# Nanobody substitutions against an MPN domain-containing protein

Target, MPN domain-containing protein: MAVKIKKDIQDKIIKHAQEEAPIEACGYLASQDGVIVRHYEMKNIDQSLEHFSFDPKDQFFVVRDARAQGLEISAVYHSHPASPARPSAEDIRLAYDPSLSYVIVSLAGGRRDVKSFRIVRSNAAAEEMEIVD

Starting nanobody, numbered sequentially along the chain: QWQLVESGGGLVQAGGSLRLSCTASGFTFSDFNMGWYRQTAGNEREWVAFISLRGITSYADSVKGRFTISRDNAKNTVYLQMNSLKPEDTAVYYCATLPLYGPGYVSWGQGTPVTVSS

Structure prediction before any mutation:
């Protein structure tokens, strides 16, 4: 099944990645009726070029806000400022929730490449992404 | 299979201290963020403290400066040092695993009760 995302949301996560580079940007994506309609930019408390952790205050706020808006958090996103849009070994090892899409925004080589992955029991499979309006 | 066991709770007078422990088994402890939560009767669980897999800490405003979270990956244990306790800190305290990327909790302990008398 394709991951459906509004064009303006995809543009916003790319912009977030560009603004935070060379530090990894991160956040959640929230869906309504199976379409990603909202992004939540979150602080990367690791302040790292190669990994991220969410600030728990942001994480708790986002979960409550999404619930109040009738949205489902369906994806986590992060950026790879200097590497391809593929999950690292660490990304795969630490992806314990198989119900999420893991969206990666790569800026490597001046590109703006956005890919989605399903990760189950340390196996990553690419998901098709569909832009909707 | 995943287990978290809290200990160290008890009765203490206001101004006193307690140290809570949470020992993990059945998973790779060093890969997880850990948190302490507390709950009073009839209320939702309230976040208290957080420690990332890389040792970065954060605290609820109500406990900043009084509580300290720490972890010992060699012992698969997370700690909560509680100083300057107040009657308002009376609750059942739970530890939890937090996935690095997910919005939910992976596992909870059974809780350890703390009573702070005035």
């Amino acid at each position: 099944m394709a991951v459906k995302i509004k064009k303006d949301i995809q543009d916003k996560i790319i912009k977030h990645a560009q603004e935070e580079a060379p530090i990894e940007a991160c956040g959640y994506l929230a869906s309504q009726d199976g379409v990603i309609v909202r992004h939540y930019e979150m602080k990367n408390i690791d302040q790292s070029l190669e990994h991220f952790s969410f600030d728990p205050k942001d994480q708790f706020f986002v979960v409550r806000d999404a619930r109040a808006q009738g949205l489902e958090i369906s994806a986590v996103y992060h950026s790879h400022p200097a590497s391809p849009a593929r999950p690292s070994a660490e990304d795969i090892r630490l992806a314990y929730d198989p119900s999420l899409s893991y969206v990666i925004v790569s800026l490597a080589g001046g590109r703006r490449d956005v890919k989605s992955f399903r990760i189950v029991r340390s196996n990553a499979a690419a998901e098709e992404m569909e832009i909707v309006d | 299979q995943w287990q978290l066991v809290e200990s160290g709770g008890g009765l203490v007078q206001a101004g006193g201290s307690l140290r809570l422990s949470c020992t993990a088994s059945g998973f790779t402890f060093s890969d997880f963020n850990m948190g302490w939560y507390r709950q009073t009767a009839g209320n939702e669980r309230e976040w208290v403290a957080f420690i990332s897999l890389r040792g970065i800490t954060s605290y609820a405003d109500s406990v900043k400066g009084r509580f300290t979270i720490s972890r010992d990956n060699a012992k698969n244990t997370v700690y909560l040092q509680m100083n300057s306790l107040k009657p308002e800190d009376t609750a059942v305290y739970y530890c939890a695993t937090l996935p690095l990327y997910g919005p939910g909790y992976v596992s909870w302990g059974q809780g350890t009760p703390v009573t702070v008398s005035s």

All structures and binding outcomes here were predicted by computation, not measured.

## Round 1: D31L and F50R

In the starting nanobody, D31 of CDR1 formed a salt bridge with target R93 and touched L94, while F50 of CDR2 rested on target I45 and P56. Benchmarked against the start, the D31L/F50R variant ranked far lower for predicted binding. It could not be placed reliably on the target. Losing a charge pair and putting arginine against a nonpolar patch may both have hurt.

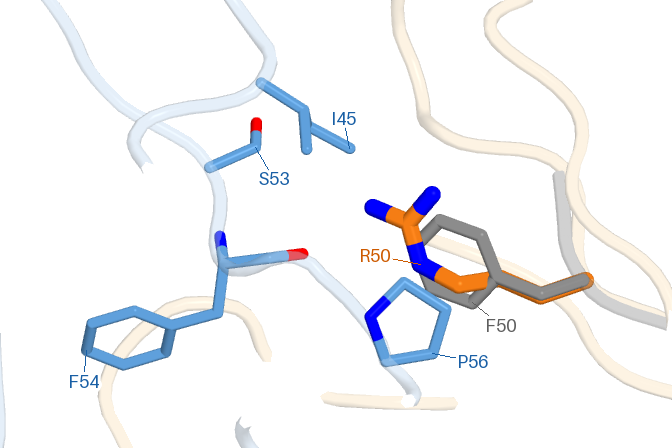
F50R near target I45 and P56, with the variant laid onto the earlier pose, the old side chain gray, the new one orange and target residues blue. Here and below, any dashes link polar atoms that lie close in one sampled model; the description keeps to bonds found in a majority of the models.

## Round 2: R54S and Y101T

R54 of CDR2 formed salt bridges with target D46 and E90 and hydrogen bonds with H51 and S53. Y101 of CDR3 sat among target F52, V76, L94, A95 and Y102 and hydrogen-bonded to D91. With R54S and Y101T applied, contact with the target was expected to weaken sharply. No dependable pose emerged, perhaps because the short replacements could not reach those partners.

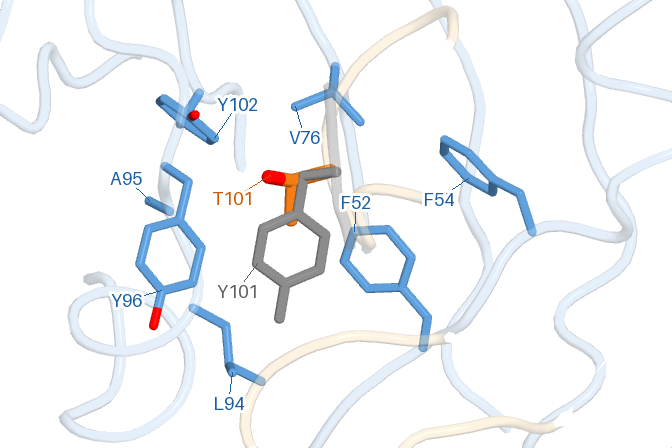
Y101T among target F52, V76, L94 and Y102.

## Round 3: L100K and Y101W

In CDR3, L100 touched target S53 and L94, next to the pocket holding the nanobody's Y101. The L100K/Y101W pair was likely a wash, so the start remained the current lead. K100 gained a salt bridge with target E90 and a hydrogen bond to the F52 backbone, while W101 kept the pocket contacts and added target H78. The new contacts did not explain the lack of gain.

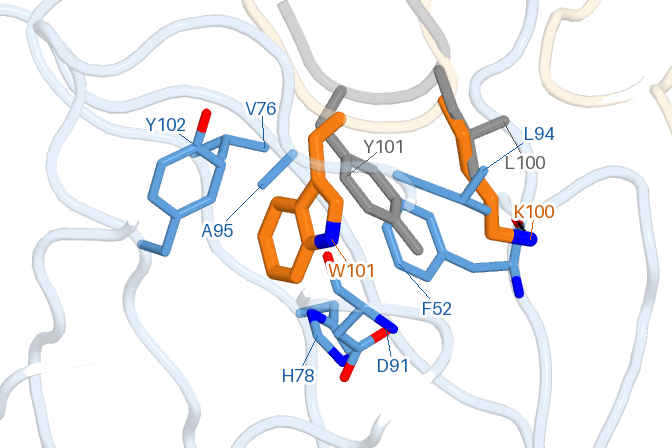
Y101W and L100K beside target F52, H78, D91 and L94.

## Round 4: F50M and L53W

Within CDR2, F50 covered target I45 and P56, and L53 leaned on target L94. After F50M and L53W, the modelled interface was plausibly less stable. The pose was uncertain, but methionine may have covered the patch less well than a ring, or tryptophan may have been too bulky.

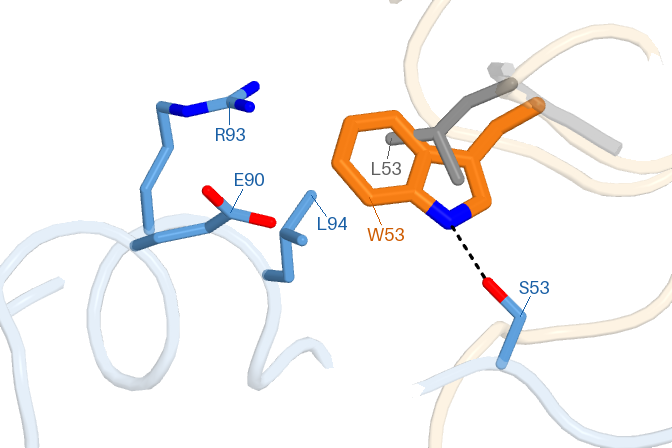
L53W near target E90, R93 and L94.

## Round 5: N33L and I56T

N33 of CDR1 had no consistent partner, whereas I56 of CDR2 touched target I45 and D46. Compared with the current lead, the N33L/I56T variant ranked lower for predicted binding. Without a trustworthy pose, the contacts could not show which substitution was responsible.

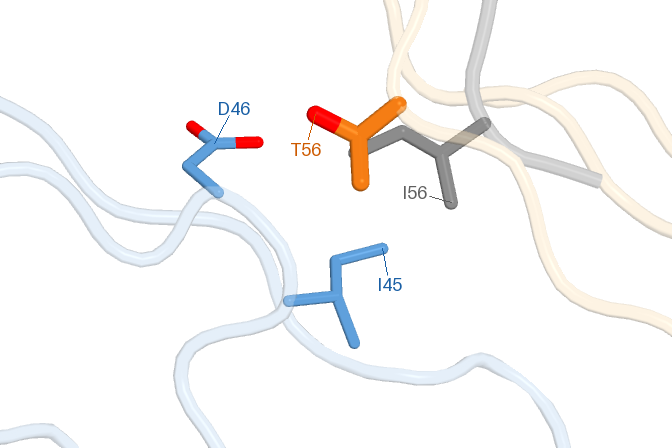
I56T beside target I45 and D46.

## Round 6: F50R and R54Y

The nanobody's F50 lay on target I45 and P56, and its R54 paired with the target's acidic D46 and E90. With F50R and R54Y, binding was expected to weaken greatly, and no reliable placement was found. Both variants carrying F50R had now fared badly, suggesting that charge suited that nonpolar patch poorly, though F50R was never tested alone.

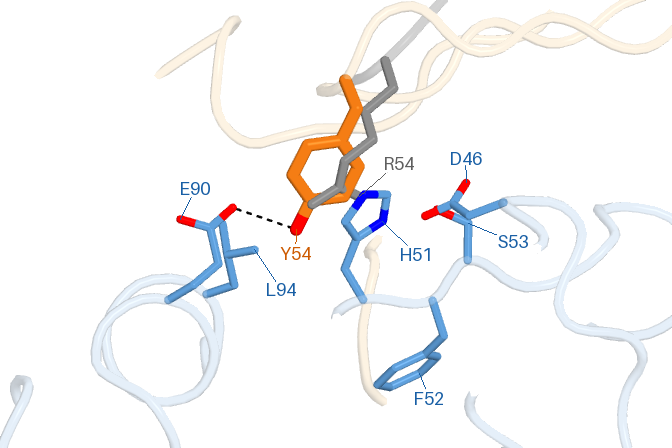
R54Y near target D46, H51 and E90.

## Round 7: F32H and I56T

F32 of CDR1 lay against target Y96, and I56 of CDR2 against target I45 and D46. F32H with I56T was likely an improvement, and this variant became the current lead.

H32 still met target Y96, and T56 kept target I45. Elsewhere, the nanobody's W2 lost target Y96 and its L100 lost target S53. Smaller, more polar side chains may have suited these sites, although neither substitution could be credited separately.

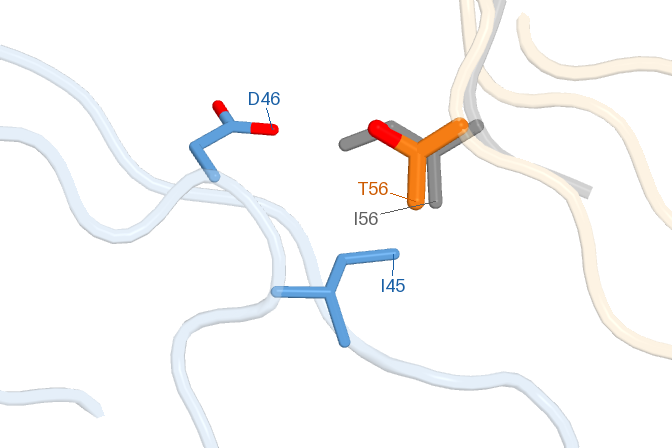
I56T next to target I45 and D46.

## Round 8: D31L and Y101M

The nanobody's D31 still paired with target R93, and its Y101 nestled among target F52, V76, L94 and Y102. After D31L and Y101M, the predicted interface was plausibly much less stable. The pose was unresolved, as with the earlier D31L variant, making the lost salt bridge a reasonable suspect.

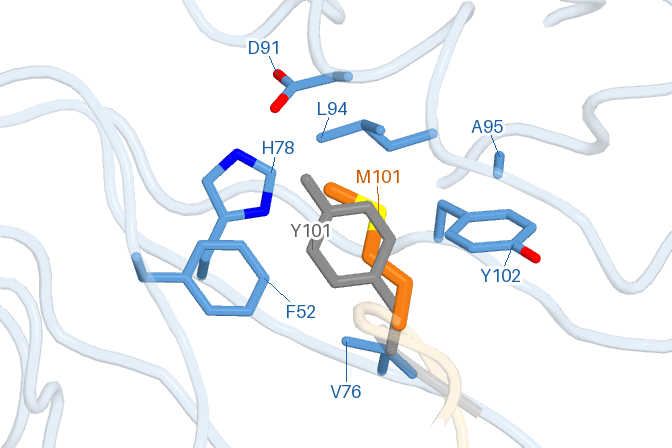
Y101M among target F52, V76, L94 and Y102.

## Round 9: R54M and P103F

R54 of CDR2 engaged target D46, H51 and E90, while P103 of CDR3 fitted against target I73 and L100. Set against the current lead, the R54M/P103F variant ranked far lower for predicted binding and gave no convincing pose. Methionine could not replace arginine's polar bonds, and removing proline may have loosened CDR3.

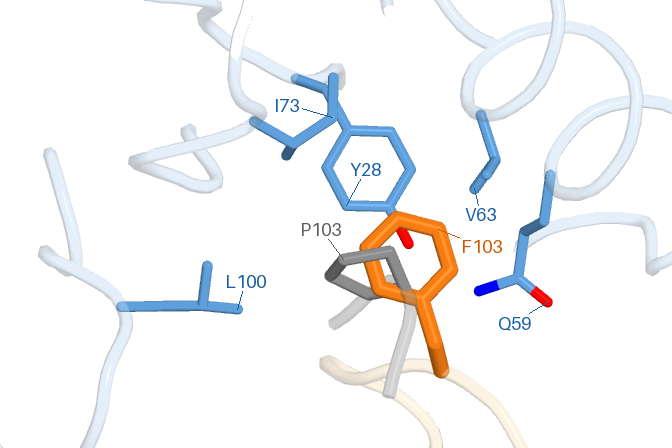
P103F near target Y28, I73 and L100.

## Round 10: D31K and P99N

The nanobody's D31 held its salt bridge to target R93, and its P99 made a backbone hydrogen bond with target Q59. Once D31K and P99N were applied, contact was predicted to weaken severely. The arrangement was uncertain, but lysine probably repelled target R93, and asparagine may have made CDR3 more flexible.

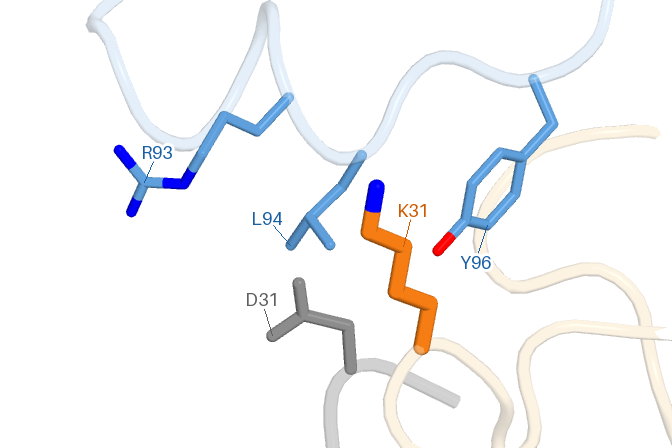
D31K beside target R93, L94 and Y96.

## Round 11: R54S and P99L

R54 of CDR2 bridged target D46 and E90, and P99 of CDR3 had its backbone bond to target Q59. R54S with P99L was likely a major setback. No firm pose was available to interpret, though serine's short reach or an altered CDR3 shape could have contributed.

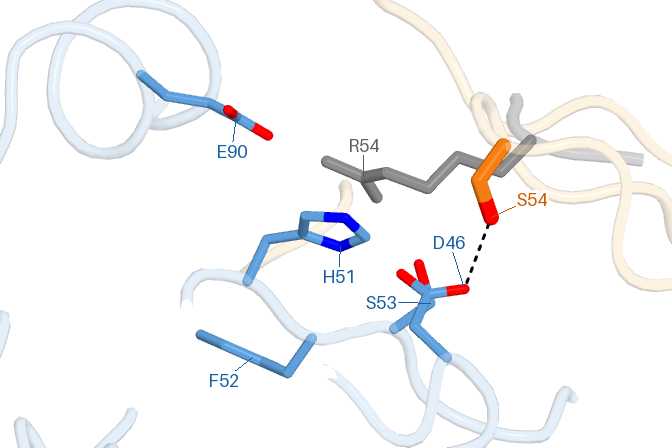
R54S near target D46, H51 and E90.

## Round 12: L100I and G102Y

In CDR3, L100 touched target L94 and Y96, and G102 made a backbone hydrogen bond with target Y28. The modelled interface after L100I and G102Y was plausibly less stable.

I100 retained only target L94. The nanobody's new Y102 reached target D97 and L100, and its P103 gained target V63, but the bond from position 102 to target Y28 disappeared. Glycine may have allowed a backbone shape that tyrosine disfavored.

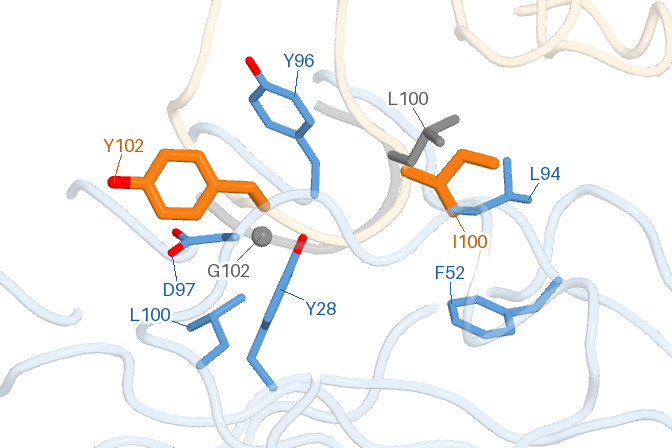
L100I and G102Y near target Y28, L94, D97 and L100.

## Round 13: R54L and T56I

In CDR2, R54 bonded to target D46, H51 and E90, and T56 touched target I45. Relative to the current lead, the variant combining R54L with the reversion T56I ranked far lower for predicted binding. It lacked a dependable pose. Leucine offered the acidic site no polar partner, and undoing part of round 7 may have added to the cost.

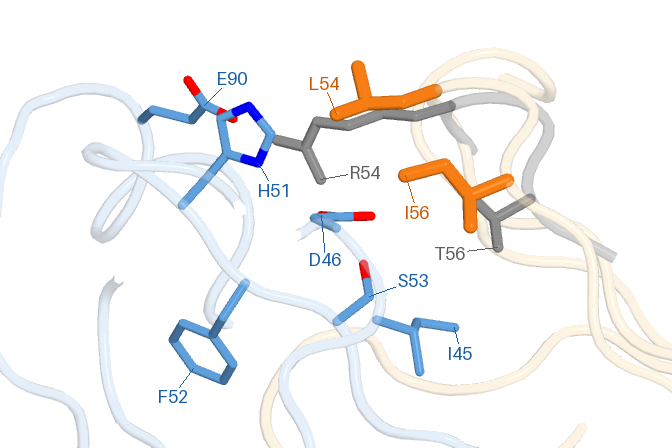
R54L and T56I beside target I45, D46, H51 and E90.

## Round 14: H32N and Y59N

H32 of CDR1 rested on target Y96, while Y59 of CDR2 only grazed target K57. With H32N and Y59N, contact was expected to weaken. N32 scarcely reached target Y96, and N59 had no steady partner. A ring at position 32 may matter, since both phenylalanine and histidine had maintained that packing.

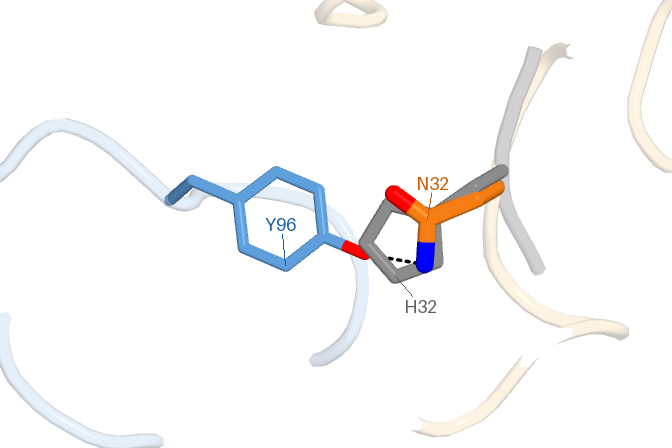
H32N beside target Y96.

## Round 15: R54Y and S58N

In CDR2, R54 still engaged target D46, H51 and E90, whereas S58 merely brushed target D55. R54Y with S58N was likely an improvement, and both were carried into the current lead.

Y54 lay against target D46, H51 and E90 and hydrogen-bonded to E90. N58 bonded to target D55, and the nanobody's L100 gained a backbone hydrogen bond with target Q59. Tyrosine's broad ring and hydroxyl may have compensated for the lost salt bridges. Its acceptance here also cast more suspicion on F50R in round 6.

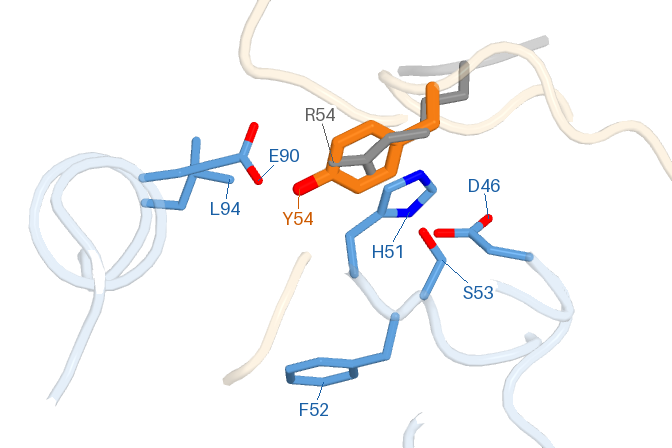
R54Y among target D46, H51 and E90.

## Round 16: P99Y and L100I

In CDR3, P99 now touched target F60, while L100 met target Q59, L94 and Y96. After P99Y and L100I, the computed interface was plausibly far less stable.

Y99 met target Y96 instead, and I100 kept only target L94. The nanobody's Y101 and P103 gained contacts, but its L98, P103 and V106 lost target P56, L100 and F60, respectively. Such scattered changes suggested that the whole loop had shifted.

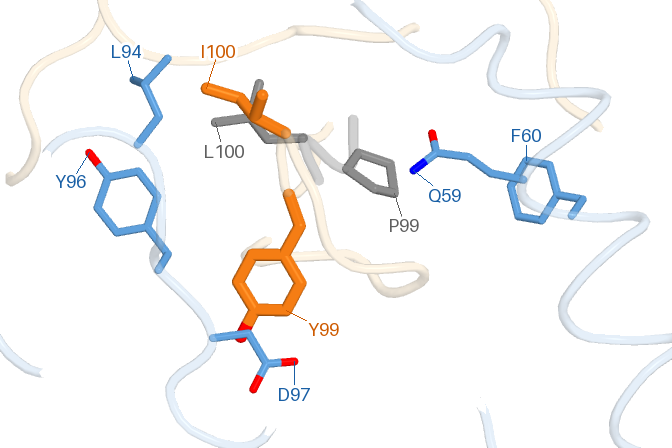
L100I and P99Y near target Q59, F60, L94 and Y96.

## Round 17: D31F and P103V

The nanobody's D31 paired with target R93, and its P103 sat against target Y28, I73 and L100. Benchmarked against the current lead, the D31F/P103V variant ranked far lower for predicted binding.

F31 touched target R93 and L94 without a salt bridge, and V103 kept only target I73. Packing against target D46 and hydrogen bonds to D55 and Q59 were lost elsewhere. The missing charge and the missing proline could each have unsettled the fit.

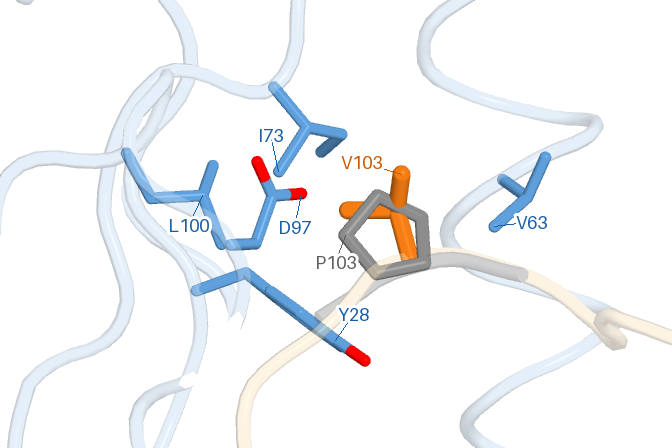
P103V near target Y28, I73 and L100.

## Round 18: N58S and Y101Q

N58 of CDR2 hydrogen-bonded to target D55. Y101 of CDR3 touched target F52, V76 and L94 and made a backbone bond with Y28. With the reversion N58S and the substitution Y101Q, contact was expected to strengthen, and this variant became the current lead.

S58 kept the bond to target D55, and Q101 retained target Y28, F52 and V76, so the pocket apparently did not require a ring. However, the nanobody's L100 lost its bond to target Q59, and its K64 approached the like-charged target K57. These contacts did not readily explain the gain.

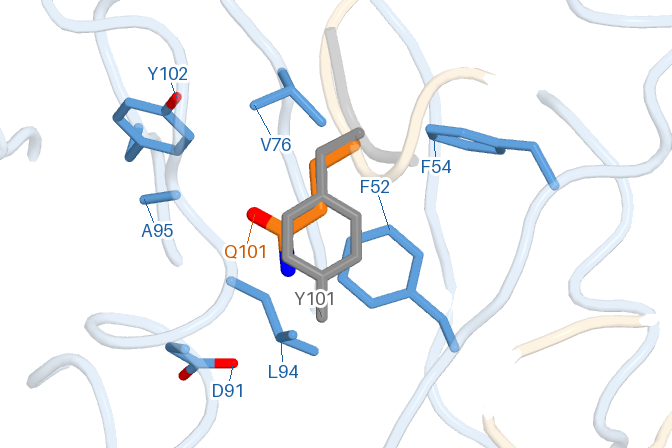
Y101Q among target F52, V76 and L94.

## The final design and what the target favored

The best design carried F32H, R54Y, I56T and Y101Q: QWQLVESGGGLVQAGGSLRLSCTASGFTFSDHNMGWYRQTAGNEREWVAFISLYGTTSYADSVKGRFTISRDNAKNTVYLQMNSLKPEDTAVYYCATLPLQGPGYVSWGQGTPVTVSS

It ranked far above the start for predicted binding, with moderate confidence in its interface.

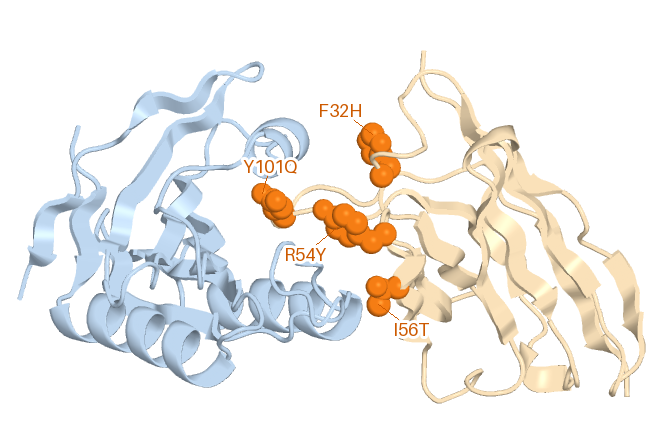
The final complex, with the target pale blue, the nanobody pale orange and the side chains that differ from the start as orange spheres.

Because substitutions came in pairs, preferences at single positions remained inferences. In CDR1, the predictions favored aspartate at 31 opposite target R93, and a ring at 32 near target Y96. In CDR2, they favored nonpolar F50 on target I45 and P56, and L53 on target L94. Position 54 did best with a large hydrogen-bonding side chain facing target H51 and E90, and positions 56 and 58 with small polar ones beside target D46 and D55.

In CDR3, the predictions favored leucine at 100 against target L94 and Y96, and a side chain at 101 that reached target F52 and V76, as glutamine, tyrosine and tryptophan did. Framework Y37 and W47, never varied, covered target F60, P56 and K57. The predictions argued against removing the charge at 31, putting arginine at 50, using short or nonpolar residues at 54, and replacing P99, G102 or P103, which probably shaped CDR3.